# Mutating a nanobody against 3-dehydroquinate dehydratase

The target is 3-dehydroquinate dehydratase from *Fibrobacter*.

Target sequence: MPTDSQKYLVGLVSPETLTAAESEELHPARIDFESCDILEIRYDFFDESEWQGLSARIRKLVPKAIQLGTIRLKRDGGTFPDARAIERLGLFEQILNASDVPEWLDLERDCLHDYDKLRELAAPKGVKILISEHNFTRIPTDLELKNYLTDVKRVKADGIKIAAMSNSDDDCSRLYKFAKRAKGFKFIAAFGMGETGKISRIWSLKEGANLTYGSIGKAAAPGQIDVALMRKAIDRLENTTSQIELSSFLNIF

Starting nanobody, numbered sequentially along the chain: EVQLVESGGGVVQPGGSLRLSCAASGFTIDDYFMYWYRQAAGIERELIASITIGDSTDYVDSVKGRFTISRDNSENTMYLQMNSLRAEDTGLYYCASMKFFGGSAEDADMYWGQGTLVTVSS

Predicted complex (target, then binder):
Amino acid sequence: MPTDSQKYLVGLVSPETLTAAESEELHPARIDFESCDILEIRYDFFDESEWQGLSARIRKLVPKAIQLGTIRLKRDGGTFPDARAIERLGLFEQILNASDVPEWLDLERDCLHDYDKLRELAAPKGVKILISEHNFTRIPTDLELKNYLTDVKRVKADGIKIAAMSNSDDDCSRLYKFAKRAKGFKFIAAFGMGETGKISRIWSLKEGANLTYGSIGKAAAPGQIDVALMRKAIDRLENTTSQIELSSFLNIF
Amino acid sequence: EVQLVESGGGVVQPGGSLRLSCAASGFTIDDYFMYWYRQAAGIERELIASITIGDSTDYVDSVKGRFTISRDNSENTMYLQMNSLRAEDTGLYYCASMKFFGGSAEDADMYWGQGTLVTVSS
């Protein structure tokens, strides 16, 4: 039977870009939000007093976008203190008790011990769970990636994400292999960070992934691609036949 | 503006030791992931050691047990202690740091130093 081949582009919502997009319909941030299939609410960027209202604010602005809610720990590249990690179940419960809630929540792999309790809170609202892992040093070995996949399959999570620092032109191939092995998850993201990982944000979508992440606002880092350019690349991807061709389109050399 | 400056390279005999320094300016290193890379002639630059924001360290197998990454937040400086040096450790050593834009791992940027040369020869 044919499988849905839709590819999903995630863009991150920050306080600055949200406020800008709300105040001016033609602001570039508004256009960037509309380029995304999924908007990630990084709760760690906002005051906790705002959290329960954020889903509704974003829904008003971009009613068709899927929402992904994330309280990102500092050790995984966010701003939420690692010492407060134990509080996140209670904070997710508060988020889920709002009148408008994200369709998805992100839970880091090293917090998988909380998965069953989070699912109990999320399932009555139809909210799905994405398990995420970051490696800020290297692309994990094939064995490490297989172990990650096994852990996430064991808890029966709805989606899986790995973002890892690429250090060579060839090391993202391990992420592509991982994405193929992850078949069956609703969302699969597997891409390299850094300059040599840049092309993998798009090419992974040819190699088994269906979820990727771009920057909103001006791209500030060598390994990033802004969401508007990523949308164009994704729209052309069926007719893109090589990484060299994709690299030329993204102006990566 | 972010700047990384390596020092401490030089010529050393096999079995010897060196300590590399990476002085940072424009940011405080305790909020960043920090890295050492090396590049031998004609080969791609390779990661050899990393230290996380929480001071966890990681190493490639070829240097495990011989090299130690550390940092001194009061001097805003990262170090690489290299012991039991071998000829194959010869190369240009770079420090690097990862800056997070808006606190997102997906939007991280890497900054590089200019490198310091290590030559291991008799």
């Amino acid at each position: 039977m044919p499988t849905d081949s839709q590819k999903y582009l995630v863009g991150l919502v920050s306080p600055e870009t949200l406020t800008a997009a709300e105040s001016e319909e033609l602001h570039p941030a508004r256009i960037d939000f509309e380029s995304c299939d999924i908007l990630e609410i990084r709760y760690d960027f906002f005051d906790e007093s705002e959290w329960q209202g954020l889903s509704a604010r974003i829904r008003k602005l971009v009613p068709k976008a899927i929402q992904l809610g994330t309280i990102r720990l500092k050790r995984d590249g966010g701003t939420f203190p690692d010492a407060r990690a134990i509080e996140r179940l209670g904070l997710f419960e508060q988020i889920l008790n709002a009148s408008d809630v994200p369709e998805w929540l992100d839970l880091e792999r090293d917090c998988l011990h909380d998965y069953d309790k989070l699912r109990e809170l999320a399932a009555p609202k139809g909210v799905k769970i994405l398990i995420s892992e970051h490696n800020f040093t290297r692309i994990p070995t094939d064995l490490e990636l297989k172990n990650y996949l096994t852990d996430v399959k064991r808890v029966k999570a709805d989606g899986i994400k790995i973002a890892a620092m690429s250090n060579s032109d060839d090391d993202c191939s391990r992420l592509y292999k991982f994405a193929k092995r992850a078949k069956g998850f609703k969302f699969i993201a597997a891409f390299g960070m850094g300059e040599t990982g840049k092309i993998s944000r798009i090419w992974s979508l040819k190699e088994g992934a269906n979820l990727t992440y771009g920057s909103i606002g001006k791209a500030a880092a060598p390994g990033q691609i802004d969401v508007a350019l990523m949308r164009k690349a994704i729209d052309r991807l069926e007719n893109t036949t090589s990484q060299i061709e994709l690299s030329s389109f993204l102006n990566i050399f | 503006e972010v700047q990384l400056v390596e020092s401490g390279g030089g010529v050393v005999q096999p079995g010897g030791s060196l300590r590399l320094s990476c002085a940072a300016s424009g940011f405080t290193i305790d909020d960043y992931f920090m890295y050492w890379y090396r590049q031998a002639a004609g080969i791609e630059r390779e990661l050899i050691a990393s230290i996380t924001i929480g001071d966890s360290t990681d190493y490639v197998d070829s240097v495990k047990g011989r090299f130690t990454i550390s940092r001194d937040n009061s001097e805003n400086t990262m170090y690489l202690q290299m012991n039991s040096l071998r000829a194959e450790d010869t190369g240009l050593y770079y420090c690097a740091s990862m800056k997070f834009f808006g606190g997102s791992a997906e939007d991280a940027d890497m900054y590089w130093g200019q490198g310091t040369l290590v030559t291991v020869s008799s």

All structures are computed, and each change in binding reflects a model's assessment of the interface rather than a measurement.

## Candidate 1: F101I and G103M

In the binder's CDR3 loop, F101 rests against target A221, and the G103 backbone hydrogen-bonds to target R42. Predicted affinity rises with the two mutations, and this candidate becomes the current lead.

I101 touches both A221 and Q224 of the target, while M103 keeps the backbone bond and reaches target F45. The added packing may outweigh a lost backbone bond between binder A105 and target G77, though neither mutation can be credited alone.

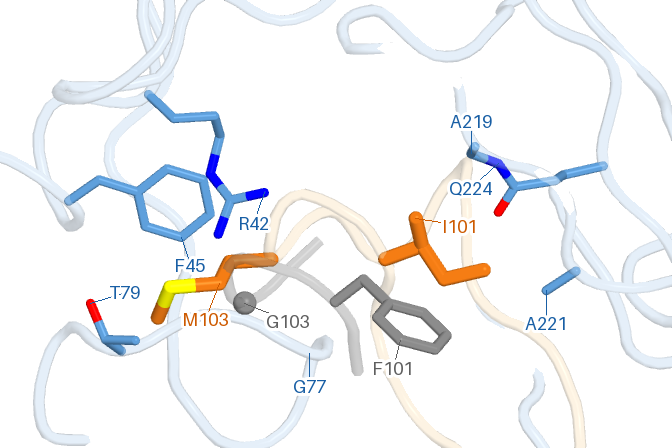
G103M and F101I near target R42, F45, A221 and Q224, with old side chains gray, new ones orange and target residues blue. Only one of the repeated predictions is pictured each time, with dashes for its possible hydrogen bonds; the text goes by what most predictions agree on, which may be fewer bonds.

## Candidate 2: A105Q

Binder A105, also in CDR3, lies against target H134 and F136. Glutamine here is predicted to be strongly deleterious. The model cannot place the variant reliably; the longer side chain may not fit this arrangement of the loop.

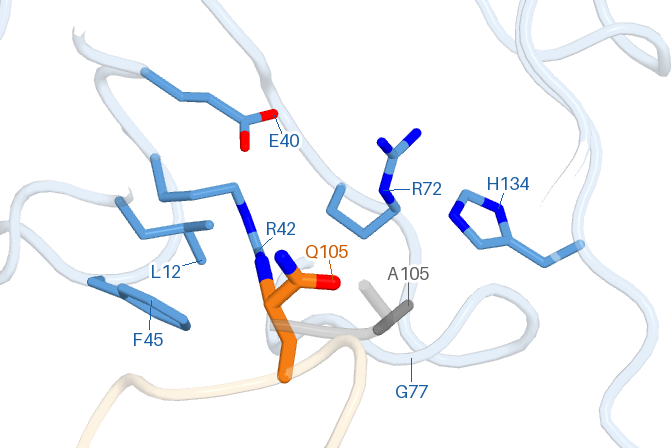
A105Q amid target R42, R72, G77 and H134.

## Candidate 3: Y35S, S50G, I53L and D107G

Y35 in CDR1 contacts target F136 and hydrogen-bonds to its backbone. In CDR2, S50 meets target T137 and I53 meets target K74, while D107 in CDR3 grazes target R201, G214, S215 and Q224.

The combination brings a large predicted loss. No dependable pose emerges, and the cost cannot be divided among the mutations.

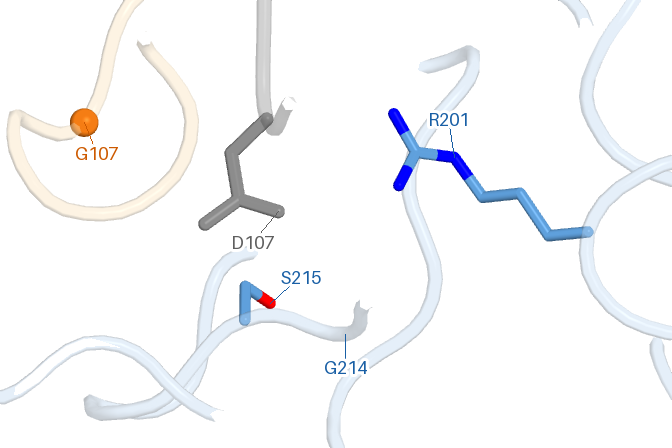
D107G, overlaid on the earlier pose, beside target R201, G214 and S215.

## Candidate 4: T52L and A105Q

T52 in CDR2 has no consistent partner, and binder A105 adjoins target H134 and F136. The pair underperforms the current lead in silico. Its placement is uncertain, but leucine at 52 is evidently not enough to make the glutamine favorable.

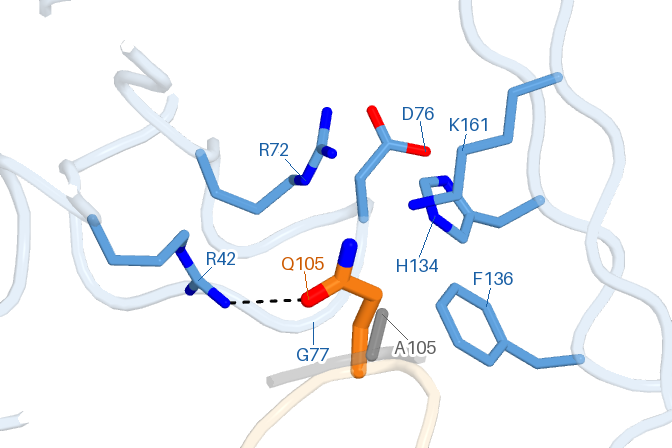
A105Q with target R42, H134, F136 and K161.

## Candidate 5: F33N, T52L, A105Q and A108F

The same pair is joined by mutations at F33 in CDR1, which leans on target F136, and A108 in CDR3, which skims target M193 and G194. This set is predicted to be beneficial, and all four mutations are carried forward.

The pose shifts. F108 settles against target M165, M193 and G194, Q105 hydrogen-bonds to target R42, and N33 and L52 make only glancing contact. Binder I53 moves from target K74 to R75, and binder M103 gains target S14. The new ring suits a methionine-rich surface, and the shift may make room for glutamine, but the effects of F33N and A108F are not separated.

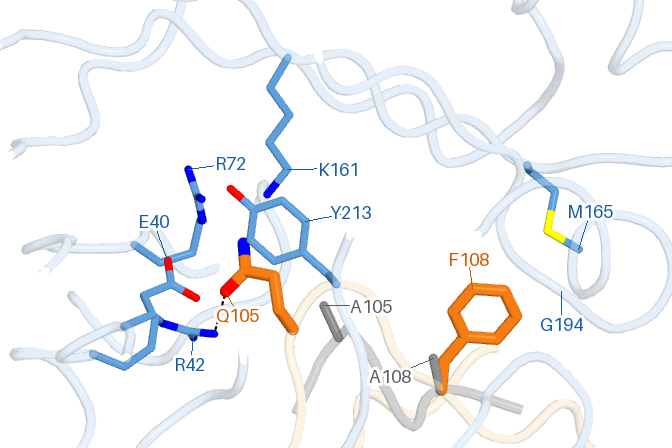
A105Q and A108F near target R42, M165 and G194, with the old binder overlaid on the new pose.

## Candidate 6: D31L, Y35V, S50G and G102Q

D31 in CDR1 forms a salt bridge with target K74. Binder Y35 and S50 hydrogen-bond to the target's F136 backbone and T137, respectively, and G102 in CDR3 brushes target F45.

Predicted affinity falls steeply, leaving no trustworthy pose. Removing several polar interactions at once is a plausible cause.

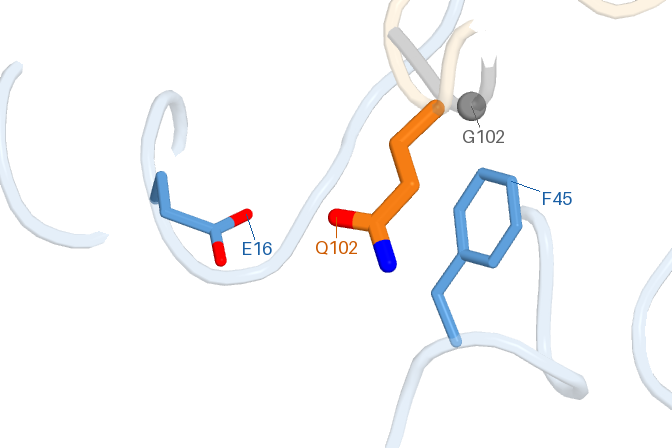
G102Q beside target E16 and F45.

## Candidate 7: D31Y

Here only binder D31, the partner of target K74, changes. Tyrosine is predicted to be severely damaging. The complex is too uncertain to inspect, but a bulky neutral ring cannot reproduce a salt bridge, which suggests that aspartate's charge or compactness matters.

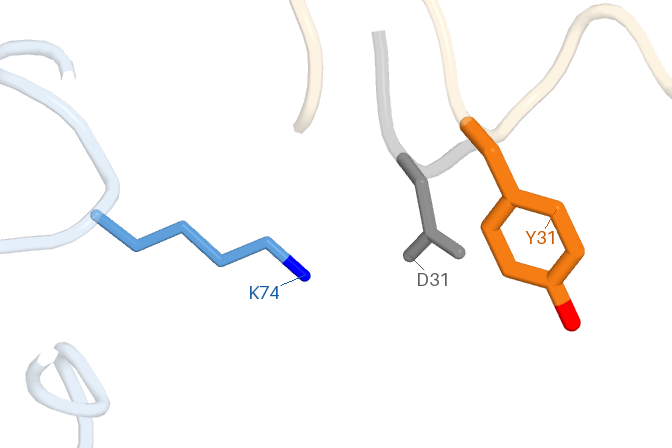
D31Y next to target K74.

## Candidate 8: S104N

S104 in CDR3 hydrogen-bonds to target Q224. Replacing it with asparagine yields a predicted gain, and the mutation joins the current lead. N104 gives up that bond and only grazes target L12 and Q224, so the contacts do not explain the improvement.

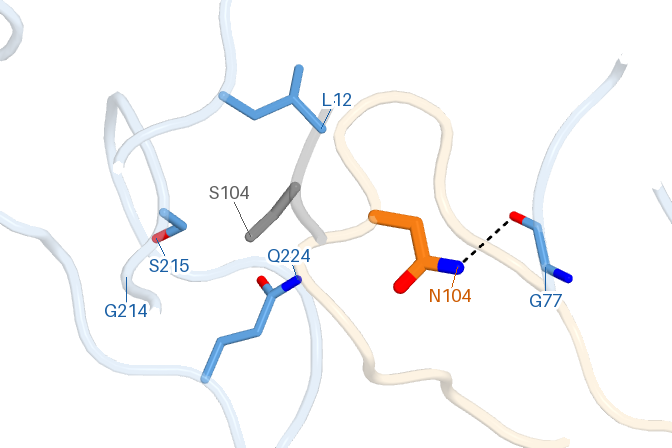
S104N among target L12, G214, S215 and Q224.

## Candidate 9: Y35F

Binder Y35 now touches target M165 while still bonding to the target's F136 backbone. Phenylalanine removes just its hydroxyl, and predicted affinity falls sharply.

F35 retains only faint contact with target F136 and T137. Elsewhere, binder Q105 gains target G77 and binder E106 loses its packing against target H134. The hydroxyl's hydrogen bond probably helps hold the nanobody in register.

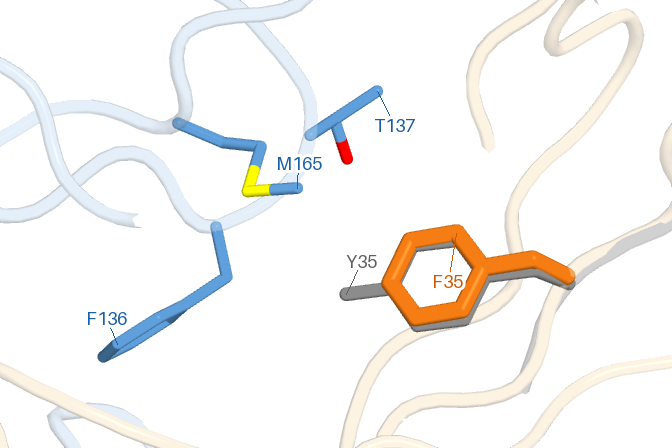
Y35F facing target F136, T137 and M165.

## Candidate 10: Q105L and E106Q

In the current lead, Q105 lies along target L12, G214 and S215. Its CDR3 neighbor E106 forms salt bridges with target R72 and K161, hydrogen-bonds to target H134 and touches target F191. Its backbone bonds to target R201, and its charge sits near the similarly charged target E40.

The double mutant underperforms by a wide margin in silico. L105 turns to target F45, while Q106 hydrogen-bonds to target E40 and contacts target L12 and Y213. Losing the salt bridges likely costs more than relieving the repulsion returns, although Q105L may share responsibility.

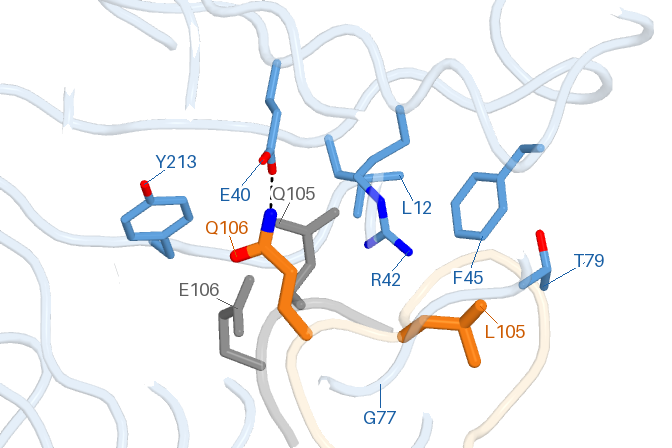
E106Q and Q105L with target L12, E40, F45 and Y213.

## Candidate 11: D107S

Binder D107 now forms a salt bridge with target R201, hydrogen-bonds to the target's G194 backbone and nestles against target M193, G223 and Q224. Serine is predicted to be deleterious.

S107 touches and hydrogen-bonds to target Q224. The short, neutral side chain apparently cannot make up for the lost R201 and G194 interactions.

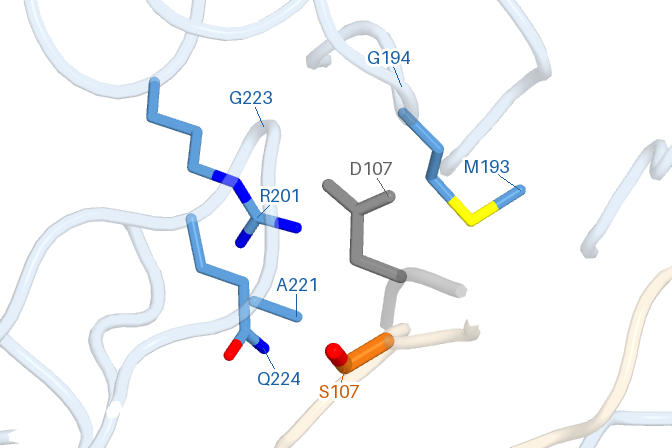
D107S near target G194, R201 and Q224.

## Candidate 12: D31K and I53D

One mutation reverses the binder's charge opposite target K74, and the other puts an acid where binder I53 meets target R75. The result is a heavy predicted loss, with no reliable binding geometry. Repulsion between the lysines is plausible, and a need for aspartate would agree with D31Y, but I53D is not tested alone.

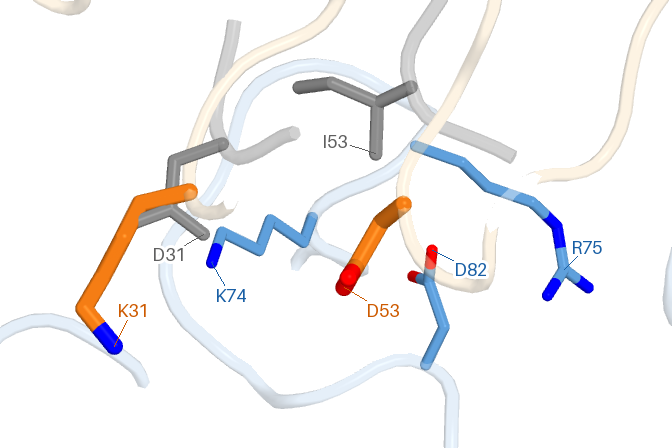
I53D and D31K beside target K74, R75 and D82.

## Candidate 13: Y35M

Flexible methionine replaces the binder tyrosine that engages target M165 and the F136 backbone. The change is predicted to be highly damaging, and the model settles on no credible pose. Like phenylalanine, methionine lacks the hydroxyl, again suggesting that hydrophobic contact alone is insufficient here.

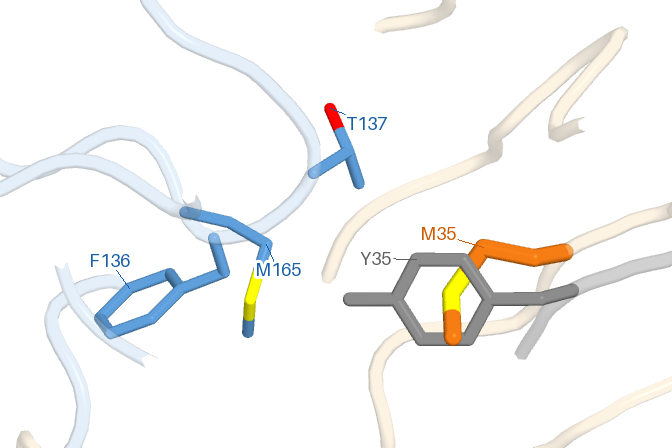
Y35M with target F136, T137 and M165.

## Candidate 14: D107N

Asparagine keeps the approximate shape of binder D107 while removing the charge that pairs with target R201. Predicted affinity falls far below that of the current lead.

Like serine, N107 bonds to target Q224 and loses the links to target R201 and G194. Because size hardly changes, the carboxylate itself appears important.

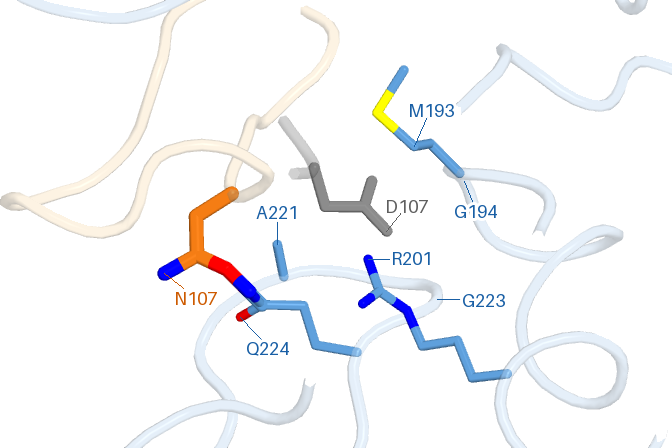
D107N amid target M193, G194, R201 and Q224.

## Candidate 15: Y35F and F108S

These mutations remove the binder hydroxyl that bonds to target F136 and the binder ring that covers target M165, M193 and G194. A large predicted loss follows, without an interpretable pose. Y35F already does comparable harm alone, so the contribution of F108S remains unknown.

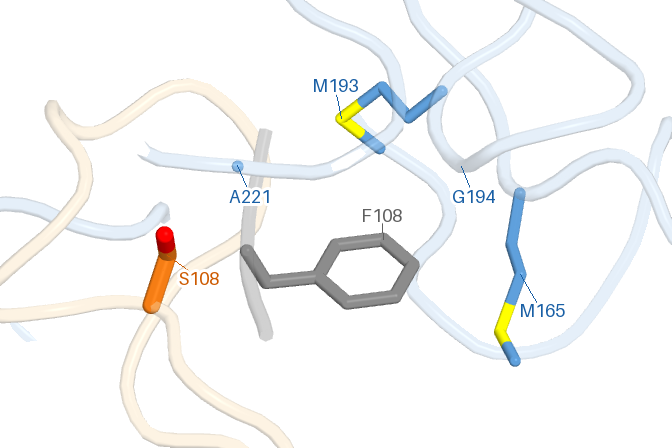
F108S, overlaid on the earlier pose, near target M165, M193 and G194.

## Candidate 16: D107Y

A large aromatic side chain replaces the binder aspartate that links target R201 and the G194 backbone. This candidate probably underperforms in silico, and the current lead stays.

Y107 hydrogen-bonds to target R201 and the target's Y213 backbone, and spreads across target G214, S215, G223 and Q224. These contacts may partly offset the missing salt bridge.

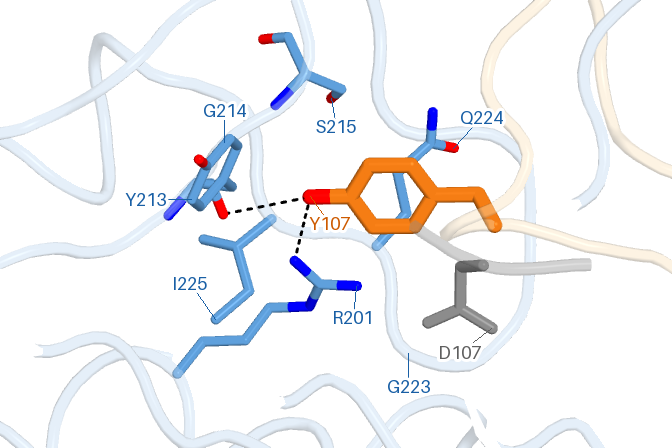
D107Y among target R201, Y213, G214, S215 and Q224.

## The final design

Candidate 8 is the best overall, carrying F33N, T52L, F101I, G103M, S104N, A105Q and A108F. It far outperforms the starting nanobody in silico, and its interface is modelled with moderate confidence.

Final sequence: EVQLVESGGGVVQPGGSLRLSCAASGFTIDDYNMYWYRQAAGIERELIASILIGDSTDYVDSVKGRFTISRDNSENTMYLQMNSLRAEDTGLYYCASMKFIGMNQEDFDMYWGQGTLVTVSS

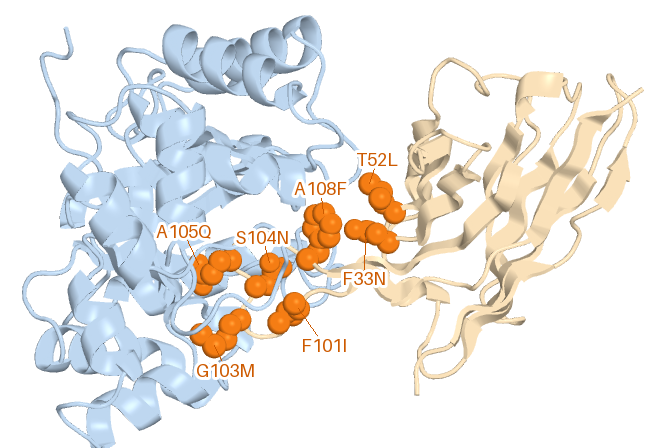
The final complex, with the target pale blue, the binder pale orange and side chains that differ from the start as orange spheres.

## What the target wants from a binder

The predictions favor acidic binder residues opposite the target's basic ones: D31 with K74, D107 with R201, and E106 with R72 and K161. Single mutations support the first two, while the case for E106 rests on a double mutant. Binder position 35 favors tyrosine, whose hydroxyl reaches the target's F136 backbone.

Around these anchors, the modelled binder sets hydrophobic side chains on nonpolar surfaces: F108 on target M165 and M193, and M98 and F100 on target F136. Binder S50 hydrogen-bonds to target T137, and binder D58 pairs with target R138. None of these supporting positions is tested alone.

The predictions disfavor neutralizing or reversing the anchoring charges, even in exchange for broader packing, and removing the hydroxyl at binder position 35. Glutamine at 105 depends on context, appearing in a predicted gain only alongside other mutations and a shifted pose.